Target, a Streptomyces phosphoribosyltransferase: MRFHNRRQAGRELAERLLERMGGDDLAQAVVLALPRGGVPIAAEVARALRVSLDVLVVRTIGVPGAPEVGIGAIADDEPPLFDSVGLAAMHLDEHKLGSEIAGERAALYRSEGFYRAGRPAPHVAGRTVVLVDDGSSVGITARAALRHLRRQGPAYLVLAVPVCSRDTARALRGDVDALVCLDQPAHRMPMGEHYAEFEQITDQEIQEALRQPHPA

Starting design, a 91-residue minibinder: GLEDYLKRAYGPDNPAVIQKVLAYAVEIFRQYFGGDDAKEEFKEFLDALEKHGEQITALFLPDGSFAPGVTEEDVEEKFTEKMEEFAEEQQ

Computed backbone of the complex, before any changes:
């Protein structure tokens, strides 16, 4: 399956969420986007559900010398979550990643400050939480986000993504109460294979999306 | 294994390229095997990469930078190709 863009995928995802969970169960949900790519999808979900949109900032910890490759993730004030297979394979441990961790935590606080813009953090306890991504962060980053959210005591925790490979869905099953997905390919592919238009999302566009009042 | 192959190909004093290759191997492996404990499968994947070691060493200079004319997309494509071949063999 290939979507035109993230917004169209978000509209389809919202329909699937309503089918699977019903509108009454979602009426007071908290919709959280994993920035950046999750934001336009989550905006369409939040609009369809008539709830507000917020973000959850999670930073990926990169490998020294290959920072584009993630080996761990940081959510909020939590200790980092690491890929133990990757750490062992690369002869790394948390002690050797101190400067990378510190750098990503600083970046996390800067991004949160920018996106939050003085708004209070969303209240999660006792509510249905719908975490939304475009499919690009469904590994260690999504896991860090989901475990962080679980500790806040939601009544029900949902990961909603347009695309998630079968192996990744299996791996995340223990971290969610439901995984809602439009397409489950056997293998993960680059996101450009799943979206015909895959434009870059700016921090300014994210902040603008968060300032929009939700429909009454 | 693959690490020893790379030490022979690039020489023992070039750890940057070895770390770079292993980082890409981990990244692509995790796109196919998302479980918390996949150490045996990863070791088998590294062995599979070693069998095609010349295709891997063609992508990188000893300092870990990409070889002339090689883009990150070319590197990602090569590792994806090898991962897909490995994944089919596991069926």

The binder's helix 2 lies across a largely nonpolar patch formed by the target's Val63 to Val69 loop and Ser84 to Met90 helix. Polar and charged target residues complete the site, including Glu68, Asp83, His91, Arg143, Asp167, His187 and Arg188. The structures and binding effects described here, however plausible, are computed rather than measured.

## Lysine 39 to leucine

The binder's Lys39, in helix 3, only grazes target Val85. If it becomes leucine, binding is likely to be comparable. Leucine rests against target Ala88, a contact apparently too minor to matter, and the starting design remains the running best.

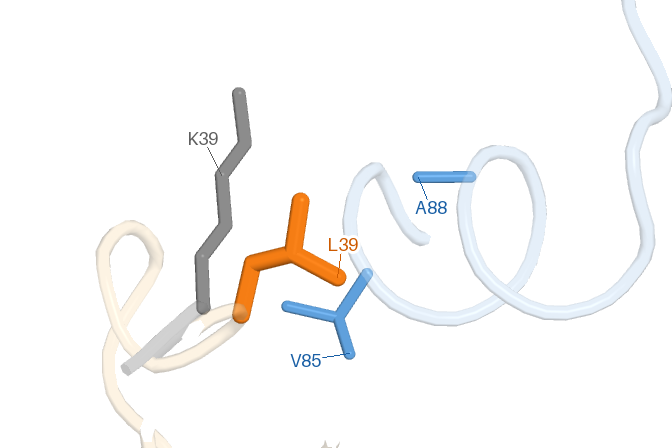
Lysine 39 (gray) to leucine (orange), with target Val85 and Ala88 in blue. Each close-up shows one of several predicted models, with close polar atoms joined by dashes; the description keeps to bonds found in a majority of the models.

## Glutamate 27 to methionine

The binder's Glu27, in helix 2, lies against target Val69. What methionine does to predicted binding, relative to the running best, is improve it greatly.

Methionine meets the same valine, and probably suits it better because no charged group has to shed water. It also removes a negative charge near target Glu68. Elsewhere, the backbones of binder Gln31 and Gly34 gain hydrogen bonds to target Arg188 and Asp167, respectively, while binder Arg30 loses its packing against target Asp83 and Val85. This mutant becomes the running best.

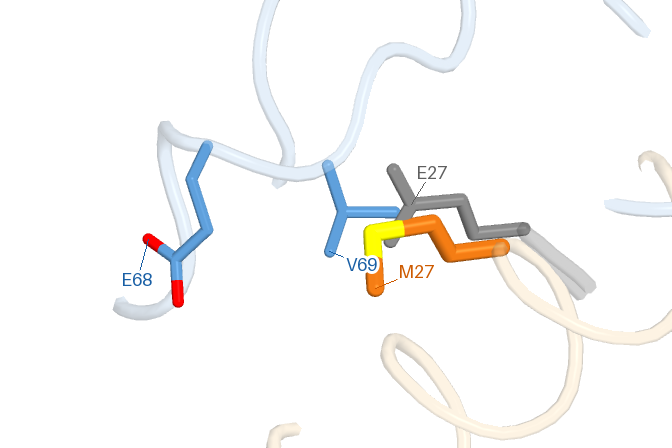
Glutamate 27 to methionine, with target Glu68 and Val69.

## Phenylalanine 42 to tyrosine

The binder's Phe42, in helix 3, touches target Ala89. Following the substitution to tyrosine, the binder is predicted to bind more weakly. The ring still meets that alanine, and binder Arg30 regains contact with target Val85. The added hydroxyl may be too polar or bulky for this nonpolar spot. Phenylalanine stays.

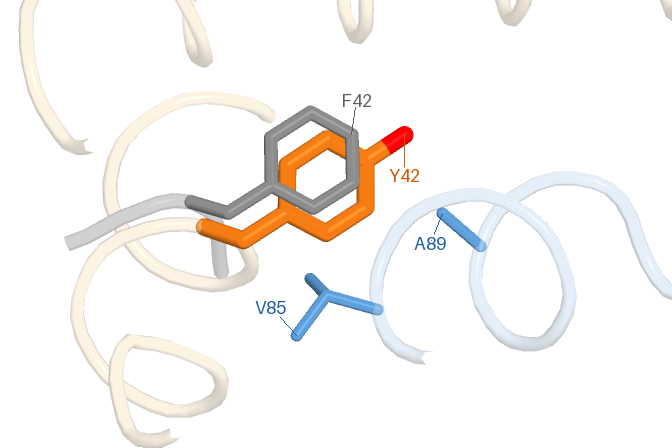
Phenylalanine 42 to tyrosine, with target Val85 and Ala89.

## Tyrosine 32 to leucine

The binder's Tyr32, in helix 2, leans on target His187. A note on leucine here: it leaves predicted affinity about as it is. Leucine keeps the contact, and binder Glu84 also reaches the histidine, so an aromatic ring seems unnecessary. The substitution is not carried forward.

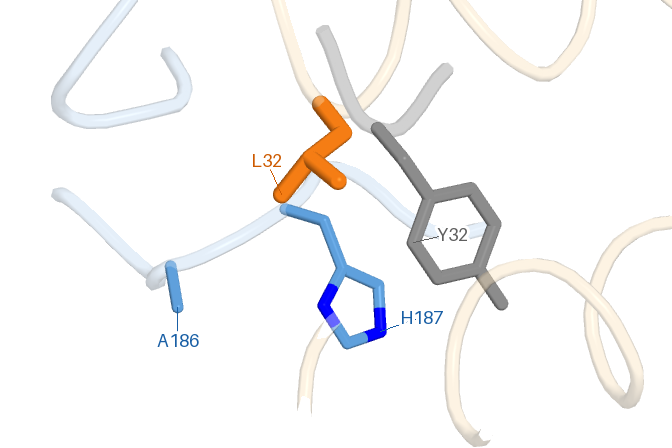
Tyrosine 32 to leucine, with target Ala186 and His187.

## Lysine 82 to phenylalanine

The binder's Lys82, in helix 4, has no lasting contact with the target. The short version for phenylalanine: likely no change in binding. The ring finds no partner either, which probably explains the result, although binder Gln19 gains a hydrogen bond to the backbone of target Pro64. The running best stands.

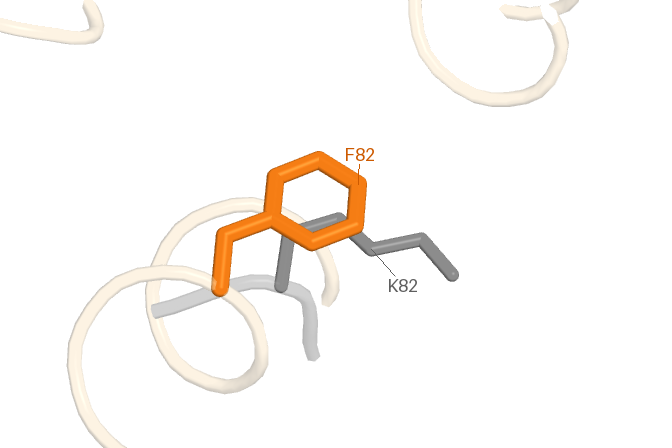
Lysine 82 to phenylalanine, with no target residue near enough to draw.

## Glutamine 31 to tyrosine

The binder's Gln31, in helix 2, sits against target Arg188, and their backbones share a hydrogen bond. If tyrosine takes its place, binding is likely to be similar.

Tyrosine also touches and hydrogen-bonds to the arginine, though the bond between backbones is gone. The backbone of binder Gly34 switches from target Asp167 to Arg143. These exchanges may roughly cancel, and glutamine is retained.

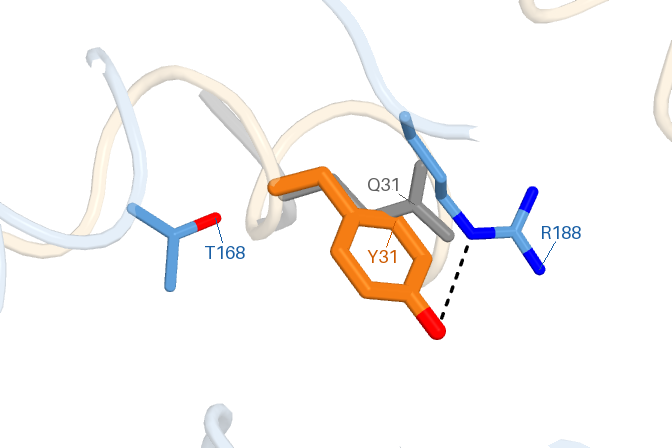
Glutamine 31 to tyrosine, with target Thr168 and Arg188 and the old binder overlaid on the new pose.

## Glutamine 31 to methionine

This mutant replaces the same Gln31, beside target Arg188, with methionine. What it does to modelled binding is essentially nothing. Methionine preserves both the packing and the backbone hydrogen bond, suggesting that neither needs glutamine's amide. The running best is unchanged.

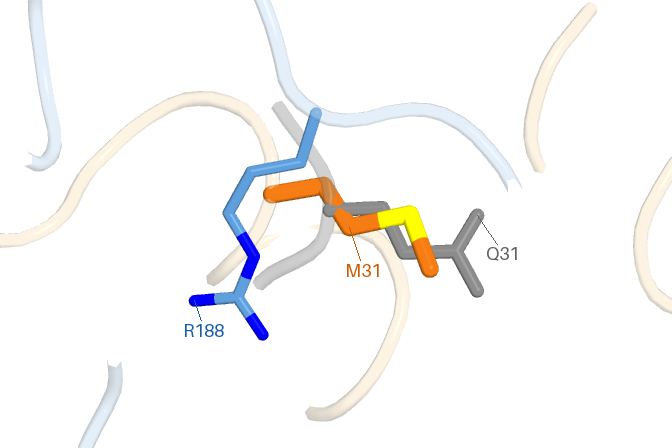
Glutamine 31 to methionine, with target Arg188.

## Glutamine 19 to tryptophan

In the running best, Gln19 of helix 2 touches target Val63 and Leu92. Following the substitution to tryptophan, the binder is expected to hold the target more weakly.

Tryptophan keeps those neighbors, adds target Met90 and hydrogen-bonds to the backbone of target Pro64. Contacts also shift along the helix: binder Ala23 and Val26 leave target Val63 and Gly86 for Met90, and binder Gln31 loses its backbone bond to target Arg188. The large ring may push the helix into a poorer fit, and it is not kept.

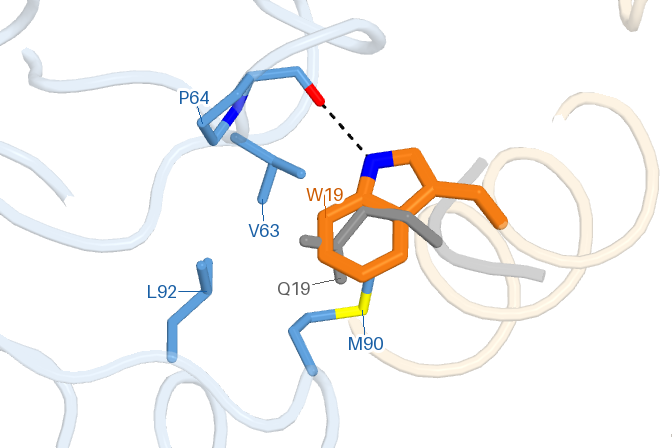
Glutamine 19 to tryptophan, with target Val63, Pro64, Met90 and Leu92.

## Lysine 20 to histidine

The binder's Lys20, in helix 2, lies along target Ala66 and hydrogen-bonds to the backbone of target Gly65. A note on histidine here: it weakens predicted affinity. Histidine keeps the alanine contact but bonds to target Glu68 instead. Lysine's reach and positive charge may better suit this loop, with its backbone carbonyls and acidic side chain. Lysine stays.

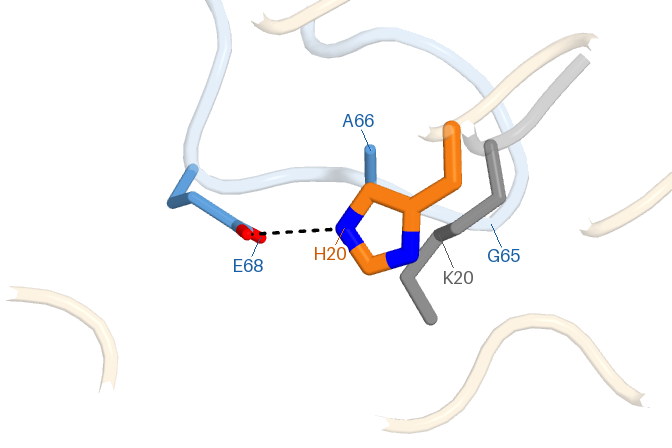
Lysine 20 to histidine, with target Gly65, Ala66 and Glu68.

## Aspartate 36 to leucine

The binder's Asp36, in the loop after helix 2, forms a salt bridge with target Arg143. The short version for leucine: likely much the same binding. Leucine settles against target Asp83 and Arg143, and this packing may offset the lost charge pair. The running best keeps aspartate.

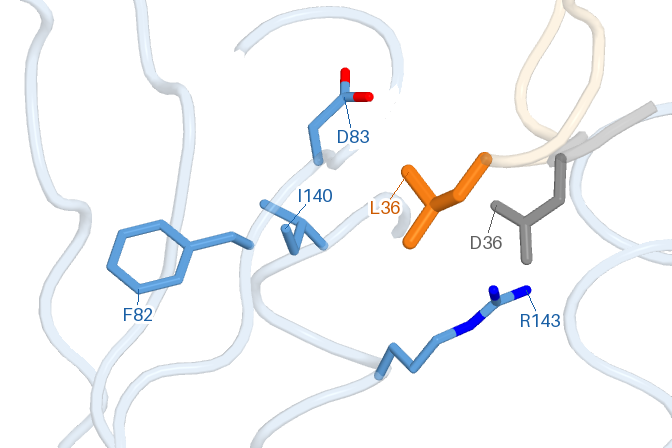
Aspartate 36 to leucine, with target Phe82, Asp83, Ile140 and Arg143.

## Glutamate 3 to leucine

The binder's Glu3, in helix 1, hydrogen-bonds to target His91. If it becomes leucine, binding is likely to be far poorer.

Leucine's side chain cannot make that bond and scarcely reaches the histidine. Binder Gly34 also loses its bond to target Asp167, and new helix 2 contacts with target Pro64 and Met90 do not compensate. The glutamate probably anchors helix 1 to the target, and it is retained.

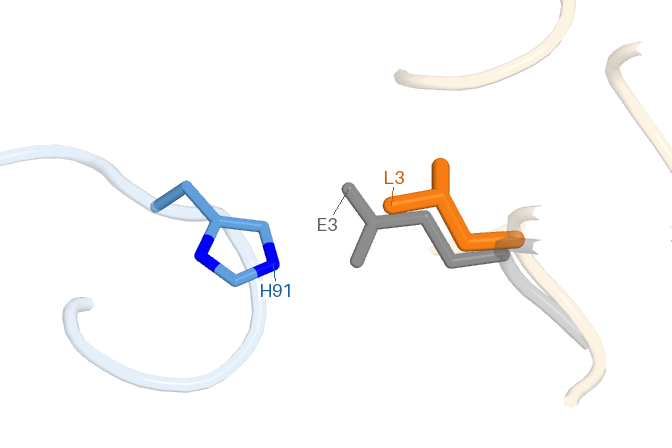
Glutamate 3 to leucine, with target His91.

## Tyrosine 32 to glutamate

Here glutamate replaces the binder's Tyr32, which rests on target His187. What this mutant does to predicted binding is reduce it.

Glutamate still touches the histidine, and hydrogen-bonds to it and to the backbone of target Arg188. However, binder Gln31 and Gly34 lose their backbone bonds to the target. Since leucine is tolerated, the likely cost is a partly buried charge and disturbed neighbors, more than the missing ring. Tyrosine stays.

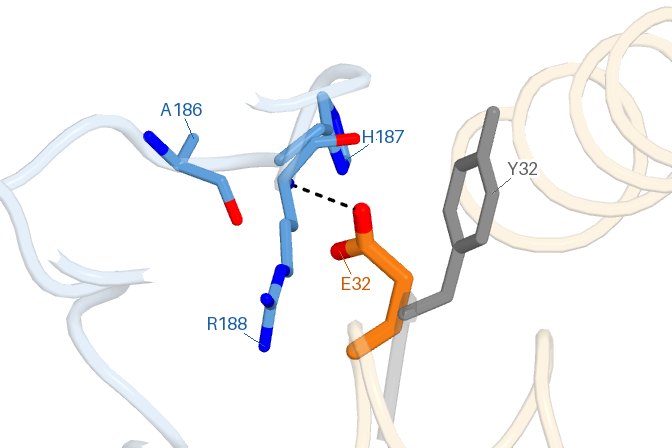
Tyrosine 32 to glutamate, with target Ala186, His187 and Arg188.

## Methionine 27 to lysine

The binder's Met27 covers target Val69. Following the substitution to lysine, the binder is predicted to bind less tightly. Lysine still touches the valine, so the contacts alone do not explain the drop. With both glutamate and lysine trailing methionine, this position appears to disfavor charge of either sign. Methionine is kept.

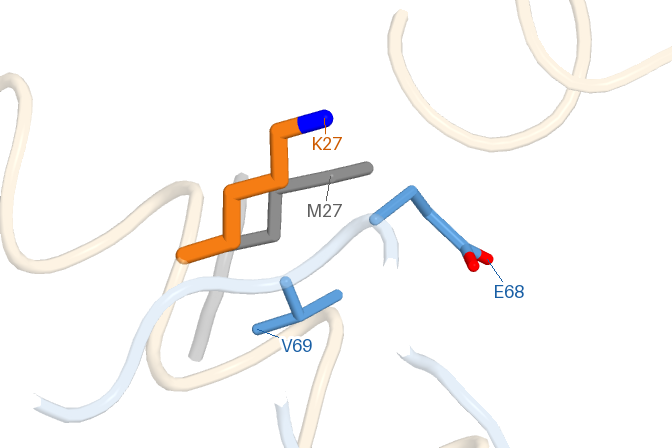
Methionine 27 to lysine, with target Glu68 and Val69.

## Glycine 34 to proline

The binder's Gly34, in the loop after helix 2, hydrogen-bonds through its backbone to target Asp167. A note on proline here: it improves predicted affinity.

The ring nestles against target Asp167, Thr168 and Ala171, while the backbone now bonds to target Arg143. Proline probably helps by adding contact surface and stiffening a flexible loop. Binder Gln19 also bonds to target Pro64, but that happens in neutral and poorer mutants too. Pro34 joins Met27 in the running best.

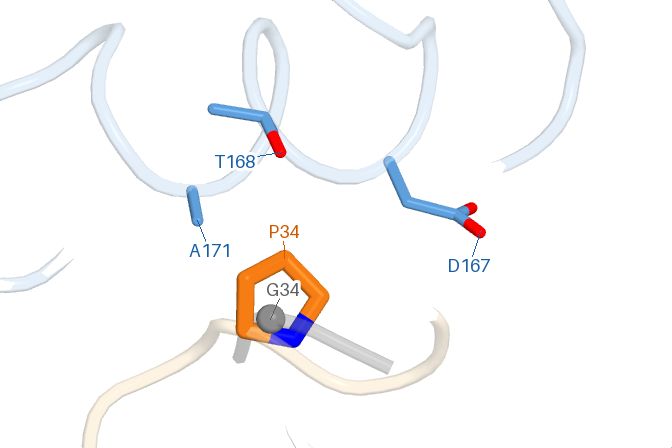
Glycine 34 to proline, with target Asp167, Thr168 and Ala171.

## Phenylalanine 42 to methionine

The binder's Phe42 now touches both Val85 and Ala89 of the target. The short version for methionine: likely better binding.

Methionine keeps both contacts. Binder Gln19, Ala23 and Val26 all come to rest on target Met90, with Val26 leaving target Gly86. A slimmer, flexible nonpolar side chain may let the helices settle together better than either aromatic ring allows. This substitution is carried forward.

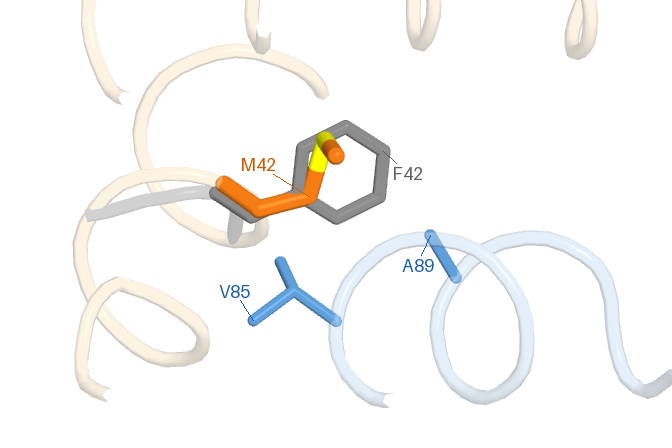
Phenylalanine 42 to methionine, with target Val85 and Ala89.

## Glutamine 31 to methionine, alongside Pro34 and Met42

The binder's Gln31 still touches target Arg188, now without the backbone hydrogen bond. If methionine is substituted in this setting, binding is likely to be comparable. It makes the same contact, again suggesting a tolerant position, and glutamine remains.

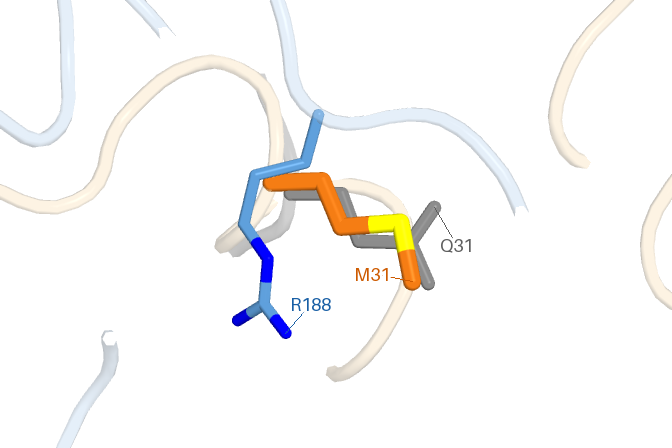
Glutamine 31 to methionine, beside target Arg188.

## The overall best

The best design combines glutamate 27 to methionine, glycine 34 to proline and phenylalanine 42 to methionine. It is predicted to bind far better than the starting design, and its interface is modelled with confidence.

Its sequence: GLEDYLKRAYGPDNPAVIQKVLAYAVMIFRQYFPGDDAKEEMKEFLDALEKHGEQITALFLPDGSFAPGVTEEDVEEKFTEKMEEFAEEQQ

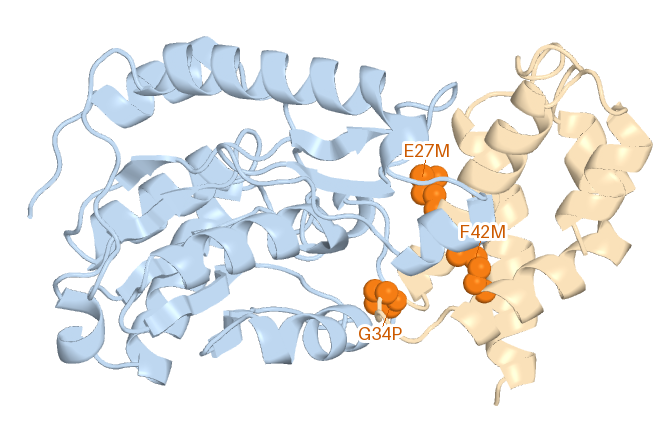
The whole final complex, with the target pale blue, the binder pale orange and side chains that differ from the start as orange spheres.

## What this target wants

The predictions favor a nonpolar center, with binder Ala23, Val26 and Met27 covering target Val63, Val69 and Met90, and a flexible Met42 against target Val85 and Ala89. They also favor proline at binder position 34, facing target Asp167 and Ala171. Around this center they favor specific polar partners, above all binder Glu3 for target His91, along with binder Gln19 and Lys20 on the target loop around Pro64.

Binder positions 31, 36, 39 and 82 tolerate the substitutions tried, and position 32 accepts tyrosine or leucine. The predictions argue against either charge at 27, glutamate at 32, tryptophan at 19, histidine at 20, aromatic rings at 42 (tyrosine especially) and giving up the hydrogen bond at position 3.